Interviewer: This site asks a small protein to satisfy two kinds of chemistry at once. The target offers greasy side chains such as L2, V4, I38, I42 and F63, but charge surrounds them: basic K7 and R36 on one side, acidic D25, D44, E46 and E67 elsewhere. A binder has to cover the grease without leaving those charges badly matched. The target is the DAHP synthase ferredoxin-like domain-containing protein, from bacteria.

Target sequence: MLIVMKKGAGEEQLRQVKQYLVDHDFDFHQSTGANRTIIGVIGDTETVNCDELEAQDGVHVIFKIPEEK

The starting binder has 76 residues and is the first baseline.

Starting binder: SSSAYDYVFLVRLDEDDENNILTMDVYLYDRRRGRSPRLIARYVADVDTGEIISPEPKSYPARGRRIAVELFEKLQ

Structure prediction before any mutation:
């Protein structure tokens, strides 16, 4: 699962998203580009509530990448 | 495994604010074998709203593998 942050998302918005992931037992990698930050979610992302994540301040869009069987 | 990650998602994020499109290319890189990255998904979204208009992405290998995400604004 890939979380794309809005342009200009602040440190607090990033912290809140990361805290949400920690609270739900996910690991993550942050990658910051010139214009946007991406958070790659690691774990059983089938259990994640995408609607709750998308409602977090500073989240632009969430992409799910299906696993092979 | 000595490798921290078996697979790496290489993500190119390209924003065209003049045309109001955000393109995200996702490549799968098999780090253990050193193969060239394979494009597995392209998402196209609205820059302002995040509305997704891309096709559904391909599957990637197996649960239980350690996967990293690396952001590239452009593949040069």
């Amino acid at each position: 699962m890939l979380i794309v942050m809005k342009k200009g998302a602040g440190e607090e918005q990033l912290r809140q998203v990361k805290q949400y992931l920690v609270d739900h037992d996910f690991d993550f990698h942050q990658s910051t580009g010139a214009n946007r930050t991406i958070i790659g979610v690691i774990g059983d992302t089938e259990t994640v509530n995408c609607d709750e994540l998308e409602a977090q301040d500073g989240v632009h869009v969430i992409f799910k990448i299906p696993e092979e069987k | 495994s000595s490798s921290a990650y078996d697979y790496v998602f290489l993500v190119r994020l390209d924003e065209d604010d003049e045309n109001n499109i955000l393109t995200m290319d996702v490549y799968l890189y098999d780090r253990r074998r050193g193969r060239s990255p394979r494009l597995i998904a392209r998402y196209v979204a609205d820059v302002d709203t995040g509305e997704i208009i891309s096709p559904e992405p391909k599957s990637y290998p197996a649960r239980g593998r350690r996967i990293a995400v690396e952001l590239f604004e452009k593949l040069q």

Designer: Structures and outcomes here are all computed, judged from modelled interfaces, and nothing has been measured at the bench. Each candidate is compared with the running baseline and replaces it only if the predictions favor it.

Interviewer: The first candidate is Y43M/K58G/I67V. Position 43 is in the binder's third strand, 58 in a loop and 67 in the fifth strand. What happens?

Designer: Y43M/K58G/I67V is predicted to improve binding, by a plain margin, so all three swaps join the baseline. Y43 covers target F63 and its side chain hydrogen-bonds to the backbone of target K64; M43 has only a light contact with target I65. The whole pose shifts, and binder N19 now reaches target K7 and R36, while binder D17 loses its salt bridge to K7. With three swaps and a moved pose, the contacts don't show which change matters.

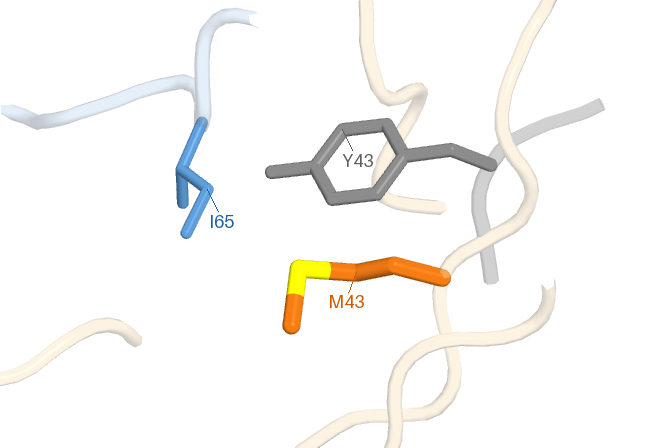
Close-up of Y43M, with the old binder laid onto the new pose: old side chain gray, new one orange, target I65 blue. Dashes in these pictures mark polar contacts in a single prediction; the text goes by what most predictions agree on, which may be fewer bonds.

Interviewer: Next is N19R/L39E, one swap in a loop and one in the third strand.

Designer: N19R/L39E is predicted to impair binding. In the baseline, N19 hydrogen-bonds to target K7 and, through its backbone, to target R36. L39 has no steady partner. The model gives no reliable pose for the candidate, but arginine probably sits poorly beside two target residues that are also positive.

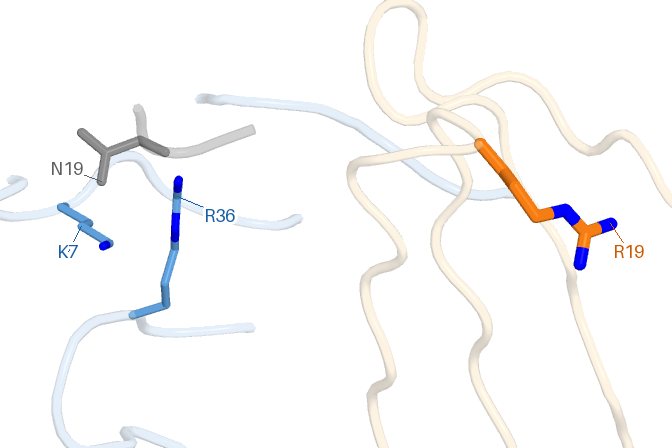
Close-up of N19R, the variant laid onto the earlier pose, with target K7 and R36.

Interviewer: Then D46E/L71I, in the third and fifth strands. Both are close relatives of what they replace.

Designer: Predicted binding is much weaker with D46E/L71I. L71 rests against target G33, R36 and I38, and its backbone hydrogen-bonds to target S31. D46 only grazes target F63. The new pose can't be trusted, and such mild changes leave the size of the drop unexplained by the contacts.

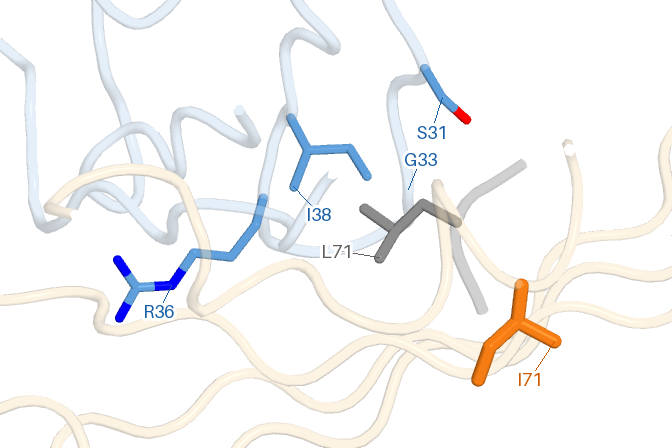
Close-up of L71I, the variant laid onto the earlier pose, with target S31, G33, R36 and I38.

Interviewer: What about E15L/I52L/R63Y? That is strand one, strand four and a loop.

Designer: Computed binding goes down sharply for E15L/I52L/R63Y. E15 forms salt bridges with target K7 and R36. I52 nestles among target L2, F63, K64, I65 and P66, and R63 lies against target G43. Leucine at 15 can't pair with those positive charges, which is a likely part of the loss, though the three swaps aren't separated.

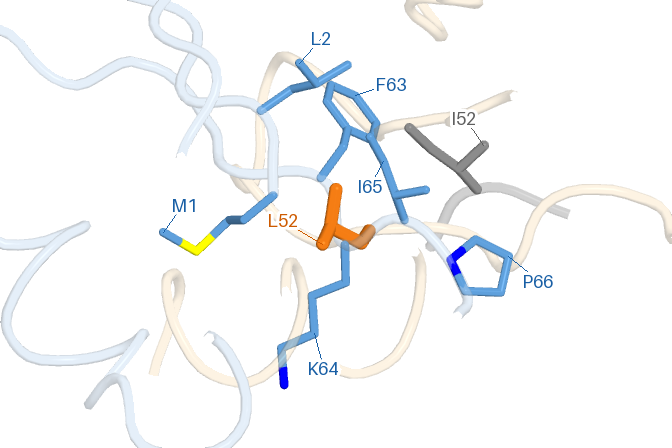
Close-up of I52L, the variant laid onto the earlier pose, with target M1, L2, F63, K64, I65 and P66.

Interviewer: E15I/R63E touches two of the same positions.

Designer: E15I/R63E is also predicted to diminish binding by a large margin. Isoleucine, like leucine, has no charge to offer target K7 and R36. R63E reverses a charge beside target G43, but its share can't be told apart, and the baseline stays.

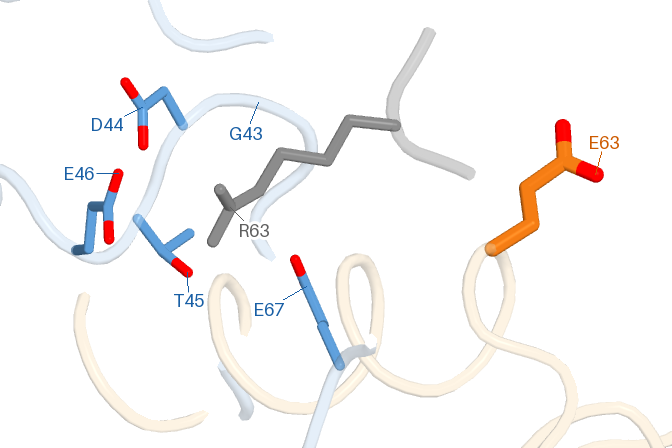
Close-up of R63E, the variant laid onto the earlier pose, with target G43, D44, T45, E46 and E67.

Interviewer: Now E15Y/E70K/E73P, with one swap in the first strand and two in the fifth.

Designer: Predicted binding is weaker with E15Y/E70K/E73P. E73 does a lot in the baseline: it lies along target G33, A34, N35 and R36, and its side chain hydrogen-bonds to the backbone of the last three. E70 has only a slight contact with target S31. Proline can't replace glutamate's polar side chain, which probably hurts, but E15 also gives up its charge here.

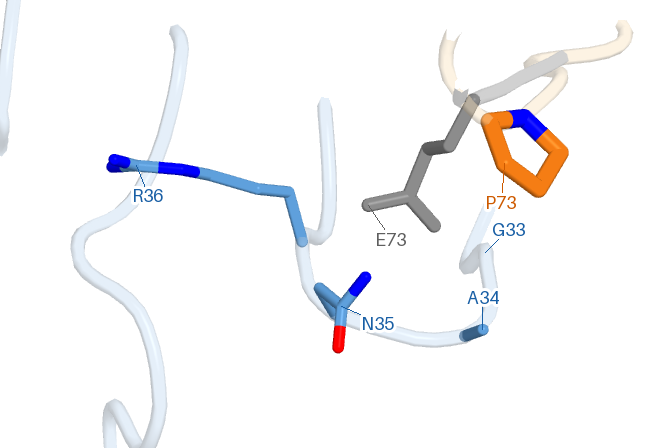
Close-up of E73P, the variant laid onto the earlier pose, with target G33, A34, N35 and R36.

Interviewer: N19H/M24F pairs the loop position with one in the second strand.

Designer: N19H/M24F is predicted to impair binding badly. M24 covers target F63, and N19 still holds target K7 and R36. Phenylalanine keeps the greasy character at 24 but is bulkier and stiffer, so fit may be the trouble. No dependable pose exists to confirm that, or to clear N19H.

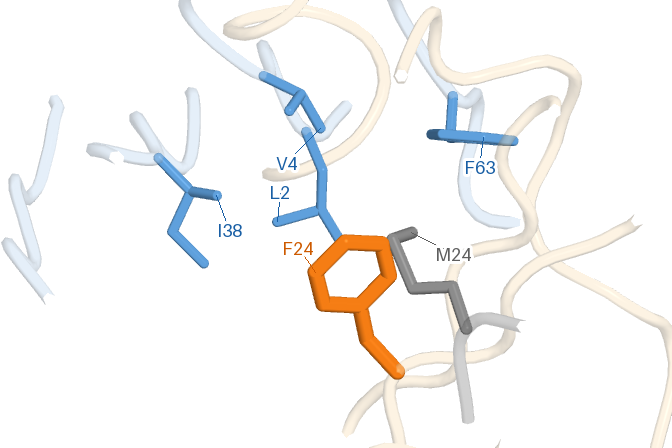
Close-up of M24F, the variant laid onto the earlier pose, with target L2, V4, I38 and F63.

Interviewer: And V11T/E15I/E51Q, two in the first strand and one in the fourth?

Designer: Computed binding drops a long way with V11T/E15I/E51Q. V11 sits on target I38, E15 pairs with target K7 and R36, and E51 makes minor contact with target F63 and K64. The candidate removes a negative charge at 15 and another at 51 while making 11 more polar. Losing the charge pairing at 15 is a reasonable suspect, not an isolated cause.

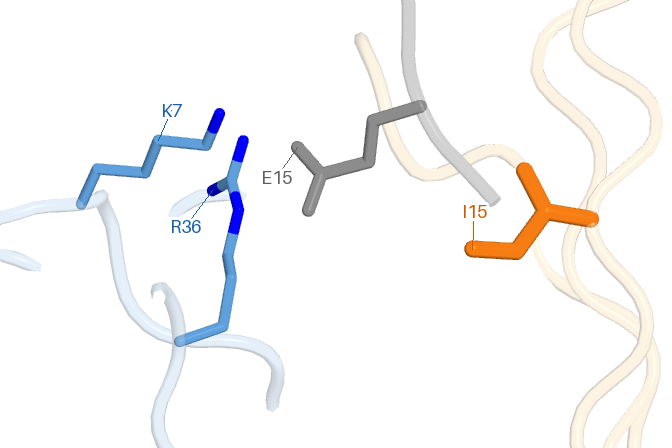
Close-up of E15I, the variant laid onto the earlier pose, with target K7 and R36.

Interviewer: I21T/A62K puts a polar residue in the second strand and a charged one in a loop.

Designer: I21T/A62K is predicted to boost binding by a large margin, and both swaps are carried forward. I21 gives up its contacts with target H60 and F63, and T21 finds no steady replacement. A62 touches nothing firmly, whereas K62 forms salt bridges with target E46 and E67 and shares a backbone hydrogen bond with target D44. A positive side chain among acids is the likeliest benefit. The pose also shifts, bringing binder F9 onto target L2, G40 and V41 and costing E15 its bridge to R36, so K62 can't take all the credit.

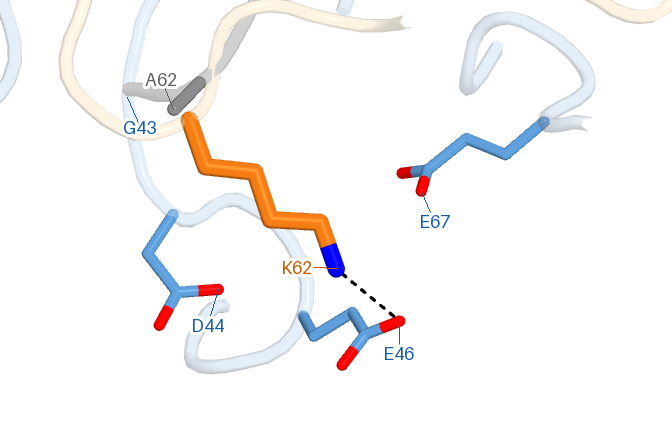
Close-up of A62K, with the old binder laid onto the new pose, and target G43, D44, E46 and E67.

Interviewer: On that new baseline, N19R returns, this time with S59R. Both are in loops.

Designer: N19R/S59R leaves predicted binding about the same, so the baseline stands. Since the pose shift, N19 has no steady target contact, and R19 has none either. Position 59 merely brushes target E68 before and after. An arginine that meets little probably changes little, which fits N19R looking worse only when 19 sat beside K7.

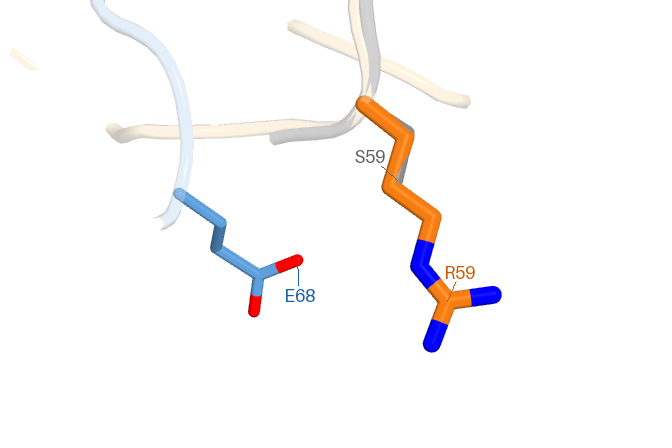
Close-up of S59R, with target E68.

Interviewer: Y5S/E15Y/G64M changes two loop positions and strand one.

Designer: Predicted binding is far weaker for Y5S/E15Y/G64M. E15 still has its salt bridge to target K7, while Y5 and G64 have only faint contacts, with target H29 and I42. Tyrosine carries no charge to answer K7, a plausible cost, though the other two swaps may contribute.

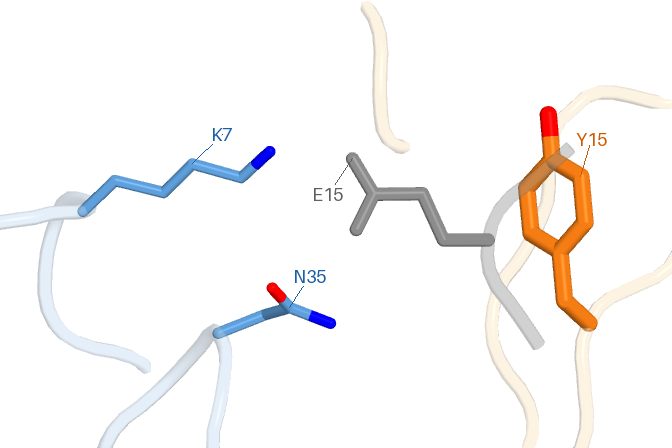
Close-up of E15Y, the variant laid onto the earlier pose, with target K7 and N35.

Interviewer: M43V/P55F/G58Y revisits two positions that changed earlier, and adds one in the fourth strand.

Designer: M43V/P55F/G58Y is predicted to diminish binding severely. M43 now covers target F63, I65 and P66, P55 sits against P66, and G58 shares backbone hydrogen bonds with target P66 and E68. Valine is smaller than methionine, while the other two newcomers are much larger than what they replace. A mismatch in size seems likely, but where is unclear.

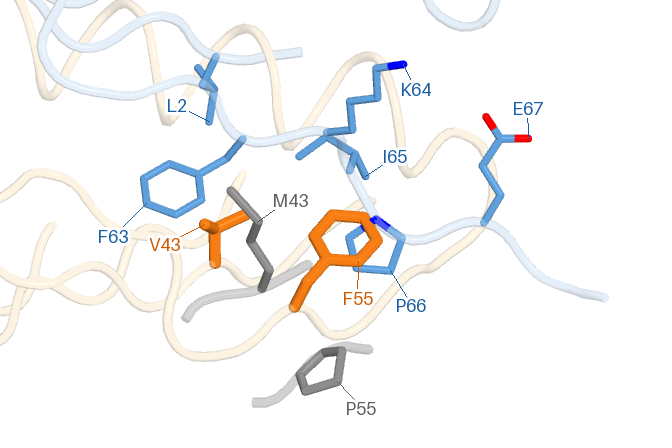
Close-up of M43V/P55F, the variant laid onto the earlier pose, with target L2, F63, K64, I65, P66 and E67.

Interviewer: F9Y/E15R/L28I has two swaps in strand one and one in strand two.

Designer: Computed binding falls heavily with F9Y/E15R/L28I. F9 is buried in a greasy group of target L2, G40, V41, I42 and I65; E15 bridges to target K7; L28 lightly meets I42. Arginine at 15 would face a lysine of like charge, so repulsion is a fair inference. Tyrosine's added polar group at 9 remains a second possibility.

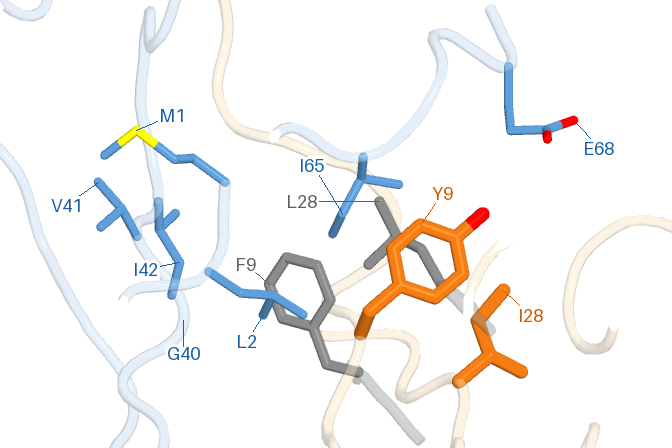
Close-up of F9Y/L28I, with target M1, L2, G40, V41, I42, I65 and E68.

Interviewer: L28N/D48N/R66K covers strand two and two loops.

Designer: L28N/D48N/R66K is predicted to impair binding by a wide margin. L28 and D48 have only weak contacts, with target I42 and H60. R66 hydrogen-bonds to target D27 through its backbone, and lysine keeps the positive charge. These contacts don't account for so large a loss.

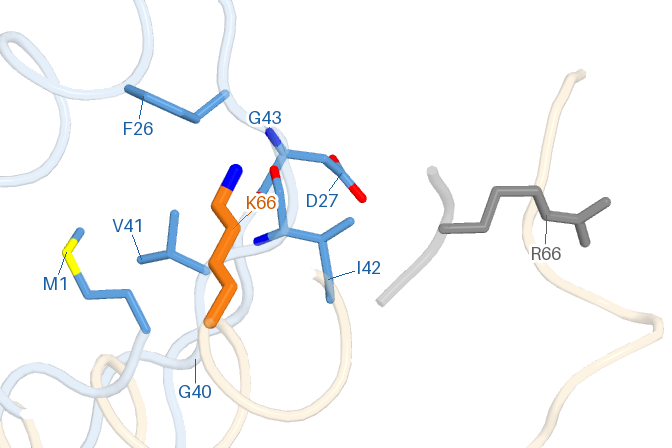
Close-up of R66K, the variant laid onto the earlier pose, with target M1, F26, D27, G40, V41, I42 and G43.

Interviewer: V47I/R65A changes two loop positions.

Designer: Predicted binding is much weaker with V47I/R65A. R65 holds a salt bridge with target D25, and A65 has no steady contact, as expected of a side chain without charge. V47 trades target V4 and H60 for V61 and F63. The pose moves too, and binder F9 loses target L2, G40 and V41, so the damage is spread out.

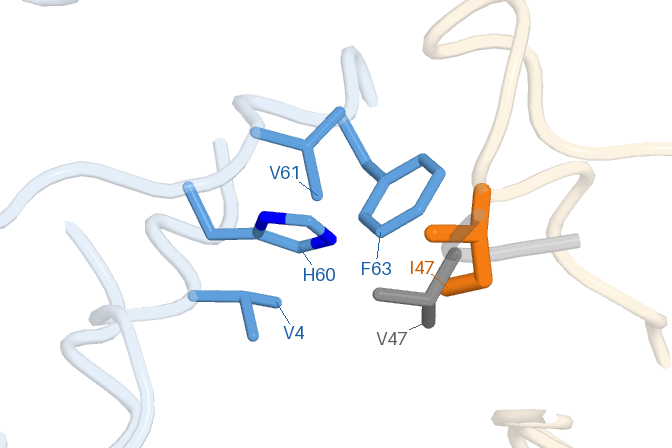
Close-up of V47I, with target V4, H60, V61 and F63.

Interviewer: Y7M/V69P, in strands one and five?

Designer: Computed binding goes down by a large amount for Y7M/V69P. V69 contacts target H29 and S31 and hydrogen-bonds to H29 through its backbone, while Y7 only skims target I42. Proline tends to disrupt strands, so V69P is the likelier culprit, without proof.

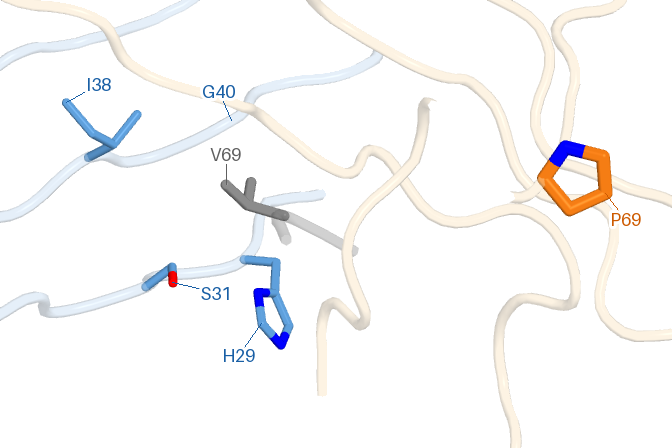
Close-up of V69P, the variant laid onto the earlier pose, with target H29, S31, I38 and G40.

Interviewer: L13F/E15D/R65P keeps the charge at 15 but shortens the side chain.

Designer: L13F/E15D/R65P is predicted to weaken binding greatly. L13 covers target R36 and I38, E15 bridges to target K7, and R65 bridges to target D25. Proline gives up the positive charge facing D25, a probable loss. Whether aspartate is simply too short at 15 can't be read from this mix.

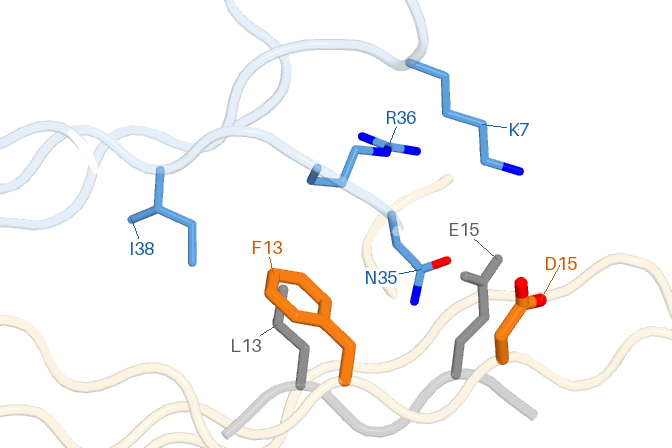
Close-up of L13F/E15D, with target K7, N35, R36 and I38.

Interviewer: I52D/E73Y, in strands four and five.

Designer: I52D/E73Y is predicted to diminish binding drastically. I52 presses on target F63, and E73's side chain hydrogen-bonds to the backbone of target A34 and N35. A charged aspartate is a poor match for an aromatic ring, the simplest explanation, though E73 is lost as well.

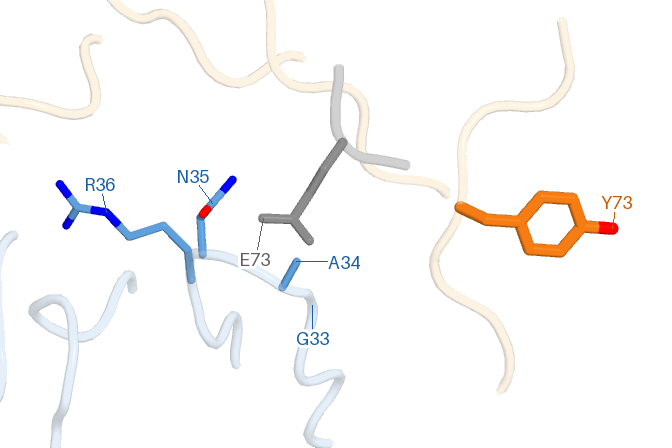
Close-up of E73Y, the variant laid onto the earlier pose, with target G33, A34, N35 and R36.

Interviewer: And D46Y/R65E/E73N, with two in strands and one in a loop?

Designer: Predicted binding is far weaker with D46Y/R65E/E73N. R65 pairs with target D25, E73 holds the backbone of target A34 and N35, and D46 has a marginal contact with target F63. Glutamate at 65 would set negative against negative, a likely penalty, but the swaps at 46 and 73 come along with it.

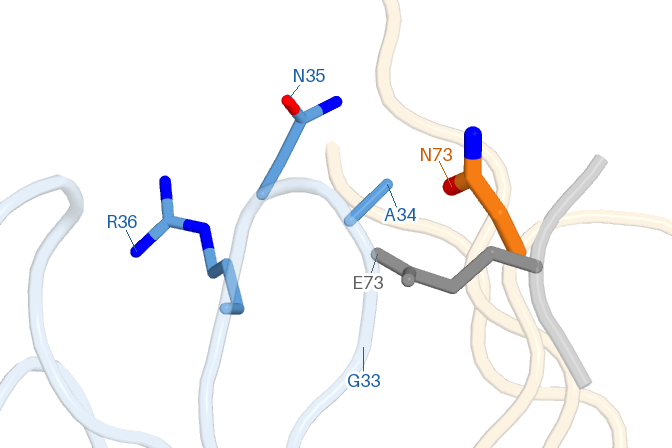
Close-up of E73N, with target G33, A34, N35 and R36.

Interviewer: That was the last candidate. Which design stands?

Designer: The one carrying Y43M/K58G/I67V and I21T/A62K, whose predicted binding is far stronger than the starting binder's.

Final binder: SSSAYDYVFLVRLDEDDENNTLTMDVYLYDRRRGRSPRLIARMVADVDTGEIISPEPGSYPKRGRRVAVELFEKLQ

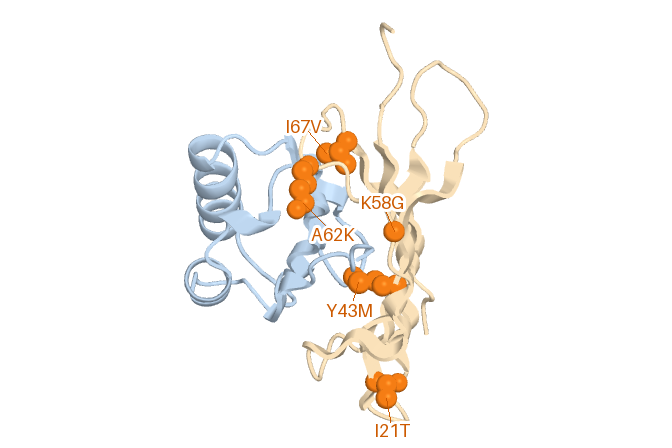
The whole final complex, target pale blue and binder pale orange, with the side chains that differ from the start as orange spheres.

Interviewer: So what does this target want from a binder?

Designer: The predictions favor a greasy center with matched charges around it. F9, M24, M43 and I52 cover the target's hydrophobic patch around L2, I65 and F63. They want nonpolar side chains of the right size: the candidates with F9Y, M24F, M43V, I52L or I52D all lose ground, always in company. L13 and L71 do similar work near target I38.

Around that center, charge should be opposite. The predictions favor a negative E15 toward target K7, a positive R65 toward D25, and a positive K62 toward E46 and E67. Every candidate that changes E15 or R65 does worse, even E15D, but none tests either position alone, and K62 arrives together with I21T. E73 matters for another reason: its side chain reaches the backbone of target A34 and N35, and proline, tyrosine and asparagine all appear in losing candidates there.

In strand five, V67 and V69 hydrogen-bond to target D27 and H29 through their backbones, so proline is a risk there. At 58, small glycine sits close to target P66 and E68, and the one candidate with a bulky replacement falls. Position 19 looks free in the final pose, since arginine there, alongside S59R, changes almost nothing.

What to avoid, then, is like charge against like, a charge pressed onto F63, and bulk where the fit is already close. Y60 also looks well placed, with its side chain hydrogen-bonded to the backbone of target M1 and V41, but no candidate tests it. These are leanings from modelled complexes, and only an experiment can show whether the design binds.